Mutating an antibody against a DUF2188 domain-containing protein

The target, a DUF2188 domain-containing protein or one domain of it, has the sequence: MTEIHYGVVRVAGRWRLIGQGLNLDSYDSRKAATRAALRLTSFASGLGVPVDLHVQDENGGLRRKRISLGGRA

The starting antibody Fv pairs heavy (HC) and light (LC) variable domains: VH: QVQLVQSGAEVKKPGSSVKVSCKAFGGFSKNPTVSWVRQAPGQGLEWMGRIVPKDGTTNYAQKFQGRVTLIADKSTNTAYMELSSLRSEDTAVYYCAGFEMLSLSNMKLIWGQGTMVTVSS VL: DIQMTQSPSSLSASVGDRVTITCRASQGIGYDLAWYQQKPEKAPKSLIYAASSLQSGVPSRFSGSGSGTDFTLTISSLQPEDFATYYCQQVYSHRNTFGGGTKVEIK

In silico complex, binder last:
């Protein structure tokens, strides 16, 4: 089944949060971009939406971040 | 664009059950979850539960656990909410709501038109 | 389940007023909160997601703020079409809950 995919990637010296073919926002650091991405994906998972988040590492590779589905307790 | 169309109004007797349908005209690939919310006359919104049509996973509000059943039929892109052991306080408008996948930066619910269910003797 | 308390339950305001509605969660919910607008005999409409993110197509006079337990919806300059009832919804737990609503009436 299709998940909604979000990515935290480095583009032209800034960190971008991208999803479903959109550039959502730019950030000065990977940490800031990842924090924003986790906020948005947490909200979506709370609505029951199957989401994946990928964060670019120091070598340019994408690593999957684990997100809880269906909210918390 | 996703459109959710619900079945028509129902009048039911206490103790009976009602089954409300919600057809997703954009299909469940565009609505990966369906939530059900009711609103009694003059009252606020009350969350009943949610179903993930892909695998049938459900979550129910504690108040409705044991009385509500949510079903999704992927072949017809239709979700169903069945509420059993009806009482007069179940008289309400019942809404289905889907997550809209077509809005690429939005995380909003798209709502059906509502179905009035009246429970009376 | 997580209880959501909205304040006030109703208010009267004039066109052009700044309106503030609050929502308090019975436990921390991070940013997992949405705001909705509902007019009489209509389905609710999404305004704000993830506490502060404005839905596409919603006028910029609407804004959301807060995290954890305390959240605010603000209308910076009330317009005639804004007279409605507003609801918050927590989506932190898999058993979502709505606040009781705030009715905004014309003075």
């Amino acid at each position: 089944m299709t998940e909604i995919h979000y990515g935290v990637v480095r583009v032209a010296g800034r960190w971008r949060l991208i999803g479903q073919g959109l550039n959502l926002d730019s950030y000065d650091s990977r940490k800031a971009a990842t924090r924003a991405a986790l906020r948005l994906t947490s909200f979506a998972s709370g609505l029951g939406v199957p989401v994946d988040l990928h964060v670019q590492d120091e070598n340019g590779g994408l690593r999957r971040k684990r997100i809880s589905l269906g909210g918390r307790a | 664009q996703v459109q959710l169309v619900q079945s028509g109004a129902e009048v039911k007797k206490p103790g009976s059950s009602v089954k409300v349908s919600c057809k997703a005209f954009g299909g469940f690939s565009k609505n990966p979850t369906v939530s059900w919310v009711r609103q009694a006359p003059g009252q606020g919104l009350e969350w009943m539960g949610r179903i993930v049509p892909k695998d049938g996973t459900t979550n129910y509000a504690q108040k409705f656990q044991g009385r509500v059943t949510l079903i999704a039929d992927k072949s017809t892109n239709t979700a169903y909410m069945e509420l059993s052991s009806l009482r007069s306080e179940d008289t309400a408008v019942y809404y289905c709501a889907g997550f809209e996948m077509l809005s690429l930066s939005n995380m909003k619910l798209i709502w059906g038109q509502g179905t009035m269910v009246t429970v009376s003797s | 389940d997580i209880q959501m308390t909205q304040s006030p339950s109703s208010l009267s305001a004039s066109v052009g007023d700044r309106v503030t509605i609050t929502c308090r969660a019975s436990q921390g919910i991070g940013y997992d909160l949405a705001w909705y607008q509902q007019k009489p005999e209509k389905a609710p409409k999404s305004l704000i997601y993830a506490a502060s993110s404005l839905q596409s197509g919603v006028p910029s006079r609407f804004s959301g703020s807060g995290s954890g337990t305390d959240f605010t919806l603000t209308i910076s300059s009330l317009q005639p079409e804004d007279f409605a009832t507003y609801y918050c919804q927590q989506v932190y737990s898999h058993r979502n809950t709505f606040g009781g609503g705030t009715k905004v009436e014309i003075k």

Numbering runs sequentially along each chain, without a standard antibody scheme. Binder residues are marked HC or LC, and unmarked residues belong to the target. All structures and outcomes here are computed, and none has been confirmed by experiment.

The site centers on a helical stretch from Arg39 to Leu47. In the starting design, Phe43 lies among LC Ala34, LC Tyr49, LC Ala50, LC Val91 and HC Met107. LC Asp32 hydrogen bonds to Ser42, and LC Ser52 and LC Ser53 to Arg39. At the end of the helix, HC Arg50 and LC Asn96 bond to the backbone of Gly46, and HC Thr33 to that of Leu47. CDR-H3 reaches toward Ile4 and Tyr6 in a strand and Leu22 in a loop. Each design is made from, and compared with, the template, meaning the best design so far.

Design 1. HC Leu104→Met leaves computed binding about the same. The leucine, in CDR-H3, packs against Leu22, whereas methionine lies against Tyr6, Leu17, Leu24 and Leu40. A flexible nonpolar chain suits that hydrophobic patch, but touching more residues brings no evident gain. The starting design remains the template.

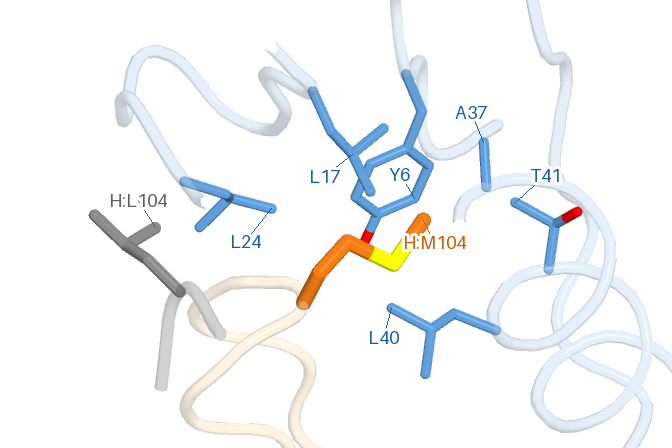
HC Leu104→Met near Tyr6, Leu17, Leu24 and Leu40, with the old binder overlaid on the new pose, the old side chain gray, the new one orange and target residues blue. Each close-up shows one of several predicted models, with close polar atoms joined by dashes; the text counts only contacts that most of the models share.

Design 2. LC Tyr92→Asp, in CDR-L3, ranks level with the template. Tyrosine only grazes Gly71, while the aspartate variant makes a hydrogen bond from its backbone to the backbone of Gly70. Such a bond needs no particular side chain, so the new carboxylate seems to add little. The mutation is not kept.

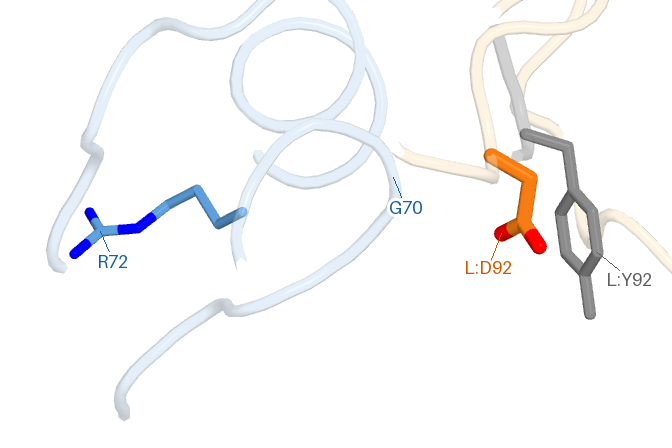
LC Tyr92→Asp with target Gly70 and Arg72.

Design 3. LC Arg95→Asp is predicted to strengthen binding. Neither side chain at this CDR-L3 position makes a lasting contact with the target, but the backbones of nearby LC Val91 and LC Tyr92 gain hydrogen bonds to Arg72. The effect therefore looks indirect: reversing the charge may make the loop more hospitable to the target's positively charged tail. This design becomes the template.

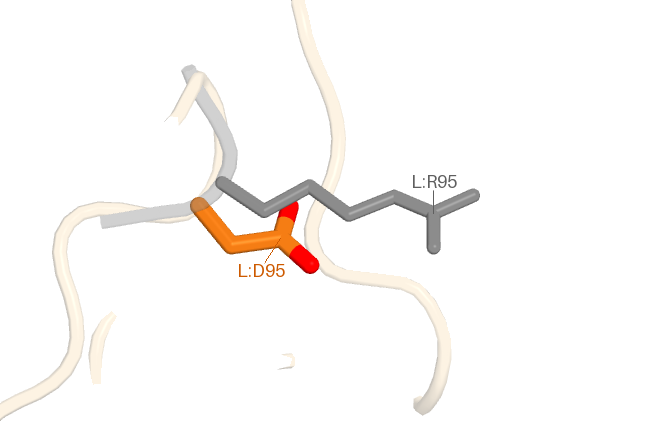
LC Arg95→Asp, with no target residue close enough to be drawn.

Design 4. With HC Arg50→Gln, computed binding goes down sharply. The arginine, in CDR-H2, hydrogen bonds to the backbone of Gly46 and lies against Leu47 and Gly48. The variant cannot be placed reliably on the target, so its contacts are unknown. Exposed carbonyls at the end of a helix welcome a positive donor, and the shorter, neutral glutamine probably cannot fill that role. HC Arg50 stays.

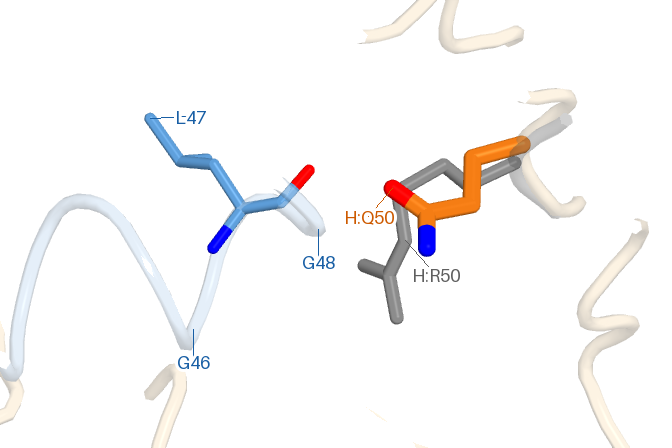
HC Arg50→Gln, overlaid on the earlier design's pose, with target Gly46, Leu47 and Gly48.

Design 5. LC Asp32→Glu is expected to reduce affinity. In the template, this CDR-L1 aspartate packs against Ser42, hydrogen bonds to it and to the Phe43 backbone, and forms a salt bridge with Arg72. Glutamate retains only the packing, and the bonds from LC Val91 and LC Tyr92 to Arg72 also disappear. The charge is unchanged, so the extra methylene likely carries the polar group out of position. The template stands.

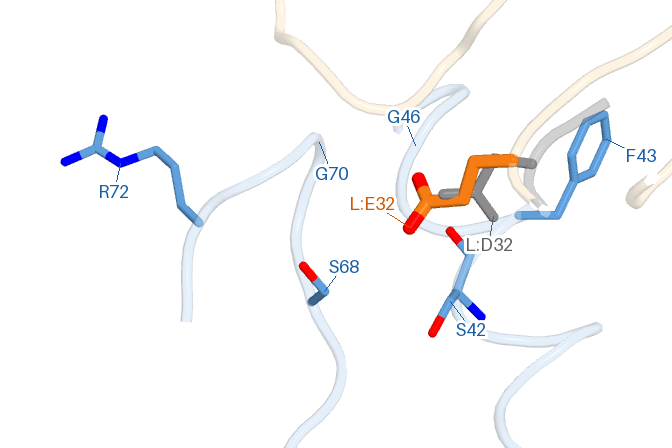
LC Asp32→Glu with target Ser42, Phe43, Gly70 and Arg72.

Design 6. LC Asp32→Asn ranks better. Asparagine still packs against Ser42 and now bonds to its backbone, while the aspartate's other polar contacts are lost. Arg72 also parts from LC Val91 and LC Tyr92, and LC Tyr49 leaves Leu40. In exchange, HC Phe99 and HC Met101 pack against Ala44, and LC Tyr92 pairs backbone to backbone with Gly70. Glutamate and asparagine both give up the salt bridge, with opposite results, so that bridge appears dispensable. A short amide, able to donate to a carbonyl, seems the better fit beside the helix. The mutation joins LC Asp95 in the template.

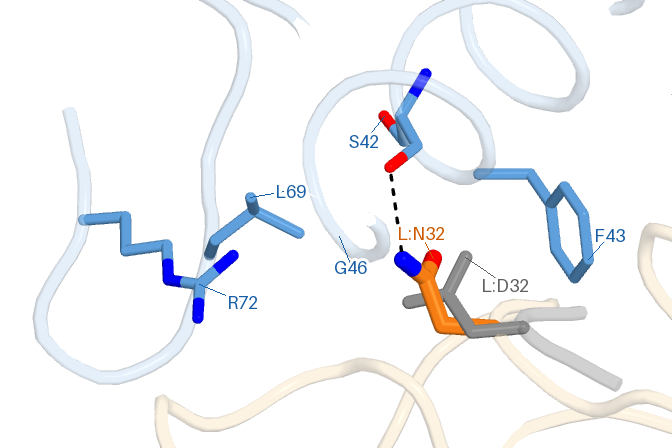
LC Asp32→Asn with target Ser42, Phe43, Gly46 and Arg72.

Design 7. HC Leu104→Ile has no clear effect on predicted binding. In the current template, leucine already sits against Tyr6, Leu17, Leu40 and Thr41. Isoleucine keeps those partners, adds Asn23 and makes a backbone hydrogen bond to Tyr6. Together with design 1, this suggests a patch that accepts nonpolar side chains of similar size with little regard to branching. Leucine is retained.

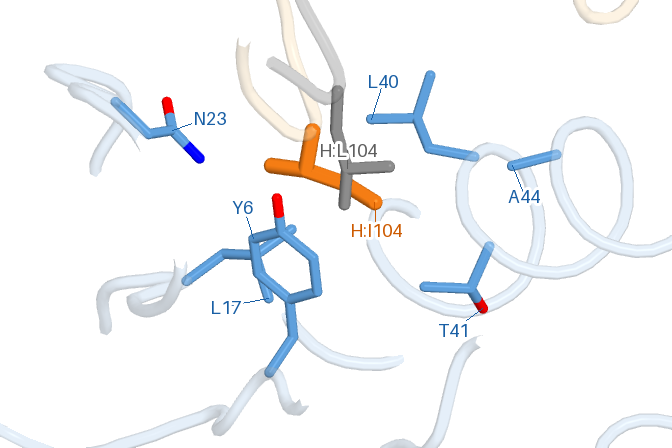
HC Leu104→Ile with target Tyr6, Leu17, Asn23, Leu40 and Thr41.

Design 8. HC Met101→Ser with LC Ala50→Trp is predicted to weaken binding greatly. In the template, the CDR-H3 methionine packs against Tyr6, Ala44 and Val49. The CDR-L2 alanine fits against Arg39 and Phe43, its backbone bonding to Arg39. No dependable model of the variant complex emerges. Serine may strip away hydrophobic contact and tryptophan may crowd the helix, but the pair does not reveal which matters more. Both are discarded.

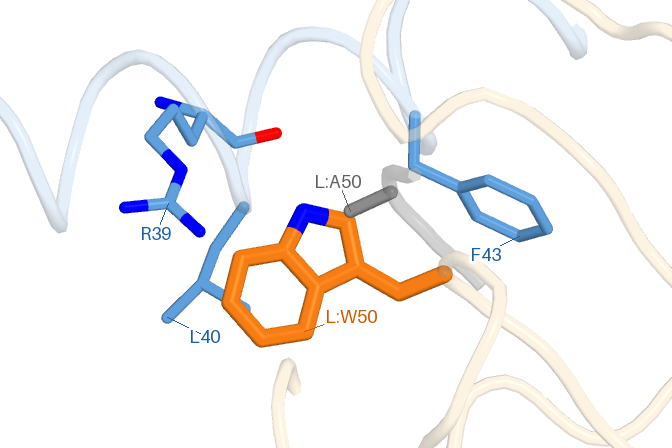
LC Ala50→Trp with target Arg39, Leu40 and Phe43.

Design 9. Computed binding goes down when HC Met107→Leu is combined with LC Val91→Ser. Methionine, in CDR-H3, touches Leu40, Phe43 and Ala44, but leucine reaches only Phe43. Valine, in CDR-L3, touches Phe43, Gly46 and Leu47, and serine loses Phe43. Elsewhere, LC Asn32 trades packing on Ser42 for hydrogen bonds to Ser42 and Gly70, LC Tyr49 regains Leu40, and LC Tyr92 loses its backbone pairing with Gly70. Thinner nonpolar cover around Phe43 is a plausible cause, though neither mutation can be blamed alone. The template is unchanged.

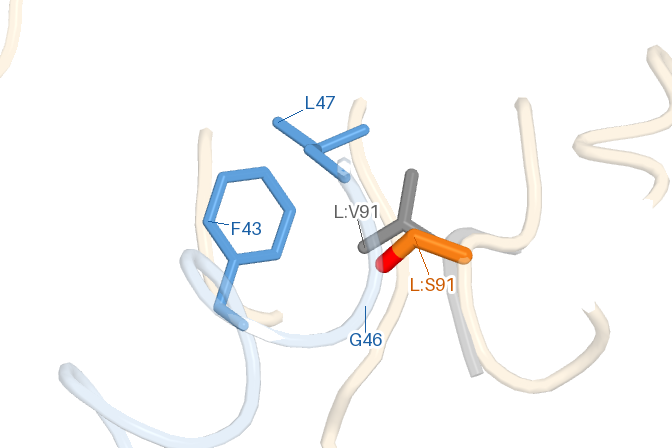
LC Val91→Ser with target Phe43, Gly46 and Leu47.

Design 10. HC Asp55→Tyr ranks about equal to the template. The aspartate, in CDR-H2, has no stable partner on the target. The longer tyrosine packs against Met1 and hydrogen bonds to the backbone of Thr2. Chain ends are often mobile, which may be why these contacts earn so little. The mutation is set aside.

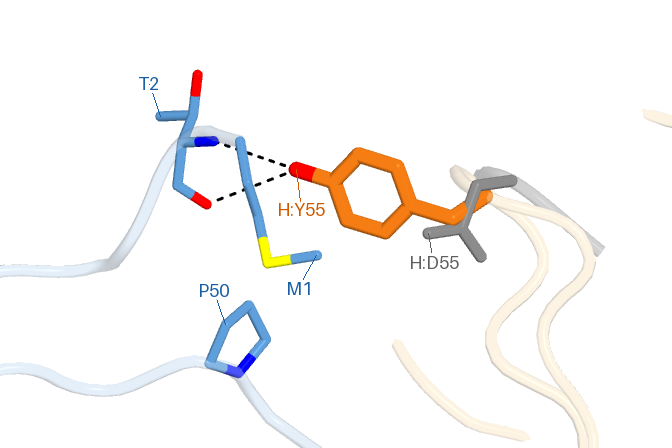
HC Asp55→Tyr with target Met1, Thr2 and Pro50.

Design 11. HC Pro32→Ser with LC Tyr31→Arg ranks far worse. The CDR-H1 proline has no persistent target contact in this template, while the CDR-L1 tyrosine packs against Arg39. The variant's position on the target is too uncertain to interpret. An arginine facing Arg39 could be repelled, and losing proline could loosen its loop, but these effects are not separated. Neither mutation is kept.

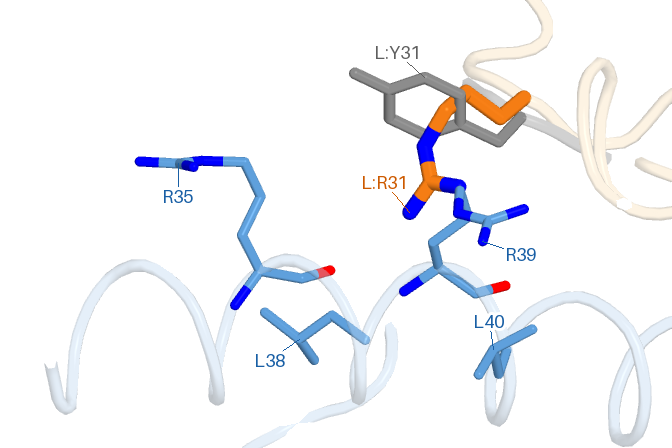
LC Tyr31→Arg, overlaid on the earlier design's pose, with target Arg35, Leu38, Arg39 and Leu40.

Design 12. LC Tyr49→Leu with LC Ser52→Leu is expected to enhance affinity. At framework position LC 49, leucine packs against Phe43 as tyrosine does. At LC 52, in CDR-L2, a hydrogen bond to Arg39 gives way to packing against it, which the arginine's long aliphatic stem allows. HC Leu104 gains a backbone bond to Asn23, and HC Ser105 and LC Asn32 gain bonds to the backbones of Leu22 and Phe43, respectively. Packing is lost between HC Met101 and Tyr6, HC Met107 and Ala44, and LC Ala50 and Arg39. The Fv may be settling differently on the helix, and the credit belongs to the pair. Both leucines enter the template.

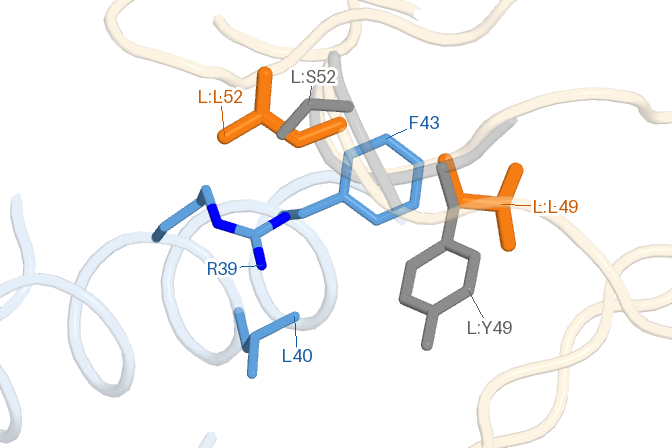
LC Tyr49→Leu and LC Ser52→Leu with target Arg39, Leu40 and Phe43.

Design 13. HC Asp55→Tyr, made on the new template, leaves predicted affinity essentially unchanged. Where aspartate has no regular contact, the ring now rests against Pro50. HC Arg50 also picks up Gly48, and HC Met101 regains Tyr6. Tyrosine finds a different partner than in design 10, which suggests that it has no well-defined pocket. Aspartate stays.

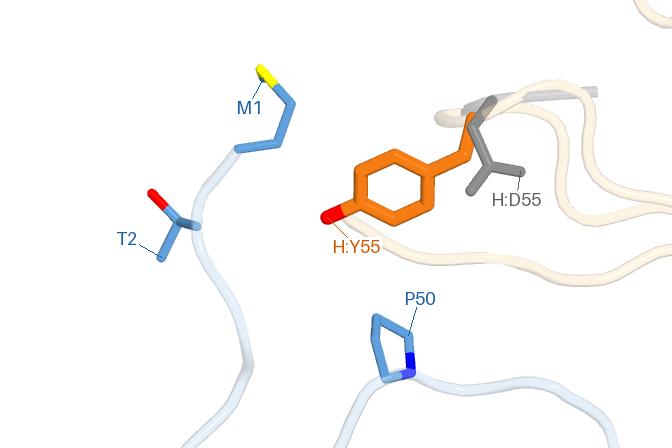
HC Asp55→Tyr with target Met1, Thr2 and Pro50.

Design 14. LC Asn96→His neither raises nor lowers computed binding appreciably. By now this CDR-L3 asparagine only brushes Gly46 and Leu47, and histidine restores a hydrogen bond to the Gly46 backbone. Packing on Gly48 passes from HC Val52 to HC Arg50. Since HC Arg50 already bonds to Gly46, another donor may have little to offer. The mutation is not adopted.

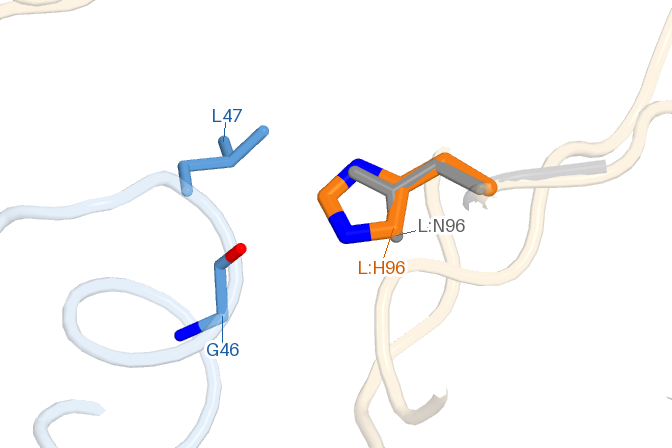
LC Asn96→His with target Gly46 and Leu47.

Design 15. LC Leu33→Trp with LC Tyr92→Arg is predicted to weaken binding. At LC 33, in CDR-L1, both side chains make only glancing contact with Phe43. LC Tyr92 packs against Leu69 and Gly70 and hydrogen bonds to the Gly70 backbone, whereas arginine keeps only Leu69. HC Met101 exchanges Ile4 and Val51 for Tyr6, and HC Leu104 loses Leu17. A positive charge may suit the tail near Arg72 poorly, or tryptophan may distort its own loop. The cause is unresolved, and both are dropped.

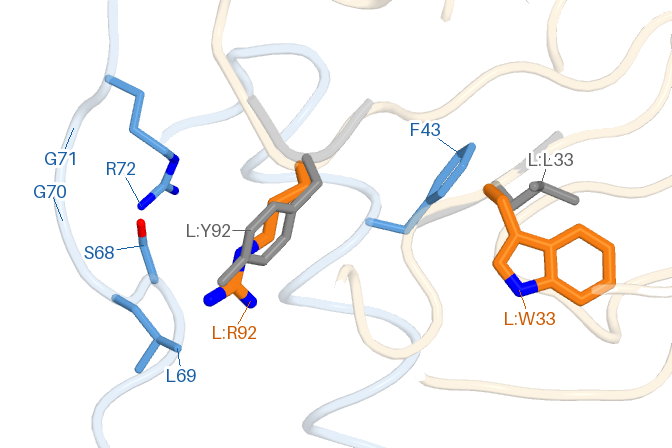
LC Tyr92→Arg and LC Leu33→Trp with target Phe43, Leu69, Gly70 and Arg72.

Design 16. HC Pro32→Phe with HC Asp55→Tyr ranks much the same as the template. Neither proline nor phenylalanine engages the target consistently, while tyrosine, unlike aspartate, hydrogen bonds to Glu3. HC Asn31 gains Val49, but HC Thr33 loses its packing on Leu47 and HC Leu104 loses Leu17. Proline thus seems replaceable here. That casts some suspicion on LC Tyr31→Arg in design 11, although serine and phenylalanine need not behave alike. Neither mutation is carried forward.

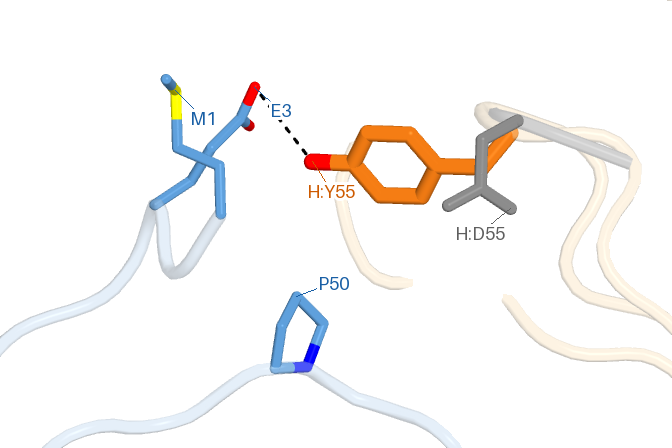
HC Asp55→Tyr with target Met1, Glu3 and Pro50.

The best design overall is design 12, which carries LC Asp32→Asn, LC Tyr49→Leu, LC Ser52→Leu and LC Arg95→Asp on an unchanged heavy chain. It ranks far better than the start, and its interface is predicted with confidence.

Its sequence is: VH: QVQLVQSGAEVKKPGSSVKVSCKAFGGFSKNPTVSWVRQAPGQGLEWMGRIVPKDGTTNYAQKFQGRVTLIADKSTNTAYMELSSLRSEDTAVYYCAGFEMLSLSNMKLIWGQGTMVTVSS VL: DIQMTQSPSSLSASVGDRVTITCRASQGIGYNLAWYQQKPEKAPKSLILAALSLQSGVPSRFSGSGSGTDFTLTISSLQPEDFATYYCQQVYSHDNTFGGGTKVEIK

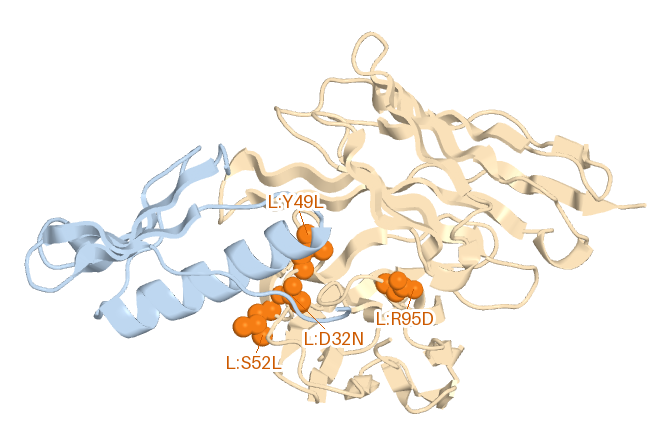
The whole final complex, with the target pale blue, the binder pale orange and side chains that differ from the start as orange spheres.

The predictions favor a binder that surrounds Phe43 with nonpolar side chains, supplied here by LC Ala34, LC Leu49, LC Ala50, LC Val91, HC Phe99 and HC Met107. Along the helix, they favor a short amide at LC 32 for the backbone of Ser42 and Phe43, and arginine at HC 50 for the backbone of Gly46, with HC Thr33 bonding to Leu47. Arg39 is met by packing from LC Tyr31 and LC Leu52 and by hydrogen bonds from LC Ala50 and LC Ser53.

Beside the helix, HC Met101 covers Ile4, Ala44 and Val51, and HC 104 accepts leucine, isoleucine or methionine against Tyr6, Leu17 and Leu40. The surrounding CDR-H3 residues hydrogen bond to the loop from Gln20 to Asn23. Toward the target's tail, LC Tyr92 holds Leu69 and Gly70, and aspartate is preferred to arginine at LC 95 despite making no direct contact.

The clearest changes to avoid are glutamine at HC 50 and glutamate at LC 32. Evidence from paired mutations also cautions against bulk at LC 33 or LC 50, small polar residues at HC 101 or LC 91, and new arginines at LC 31 or LC 92. Extra contacts at the rim, such as those made by tyrosine at HC 55, bring no predicted benefit.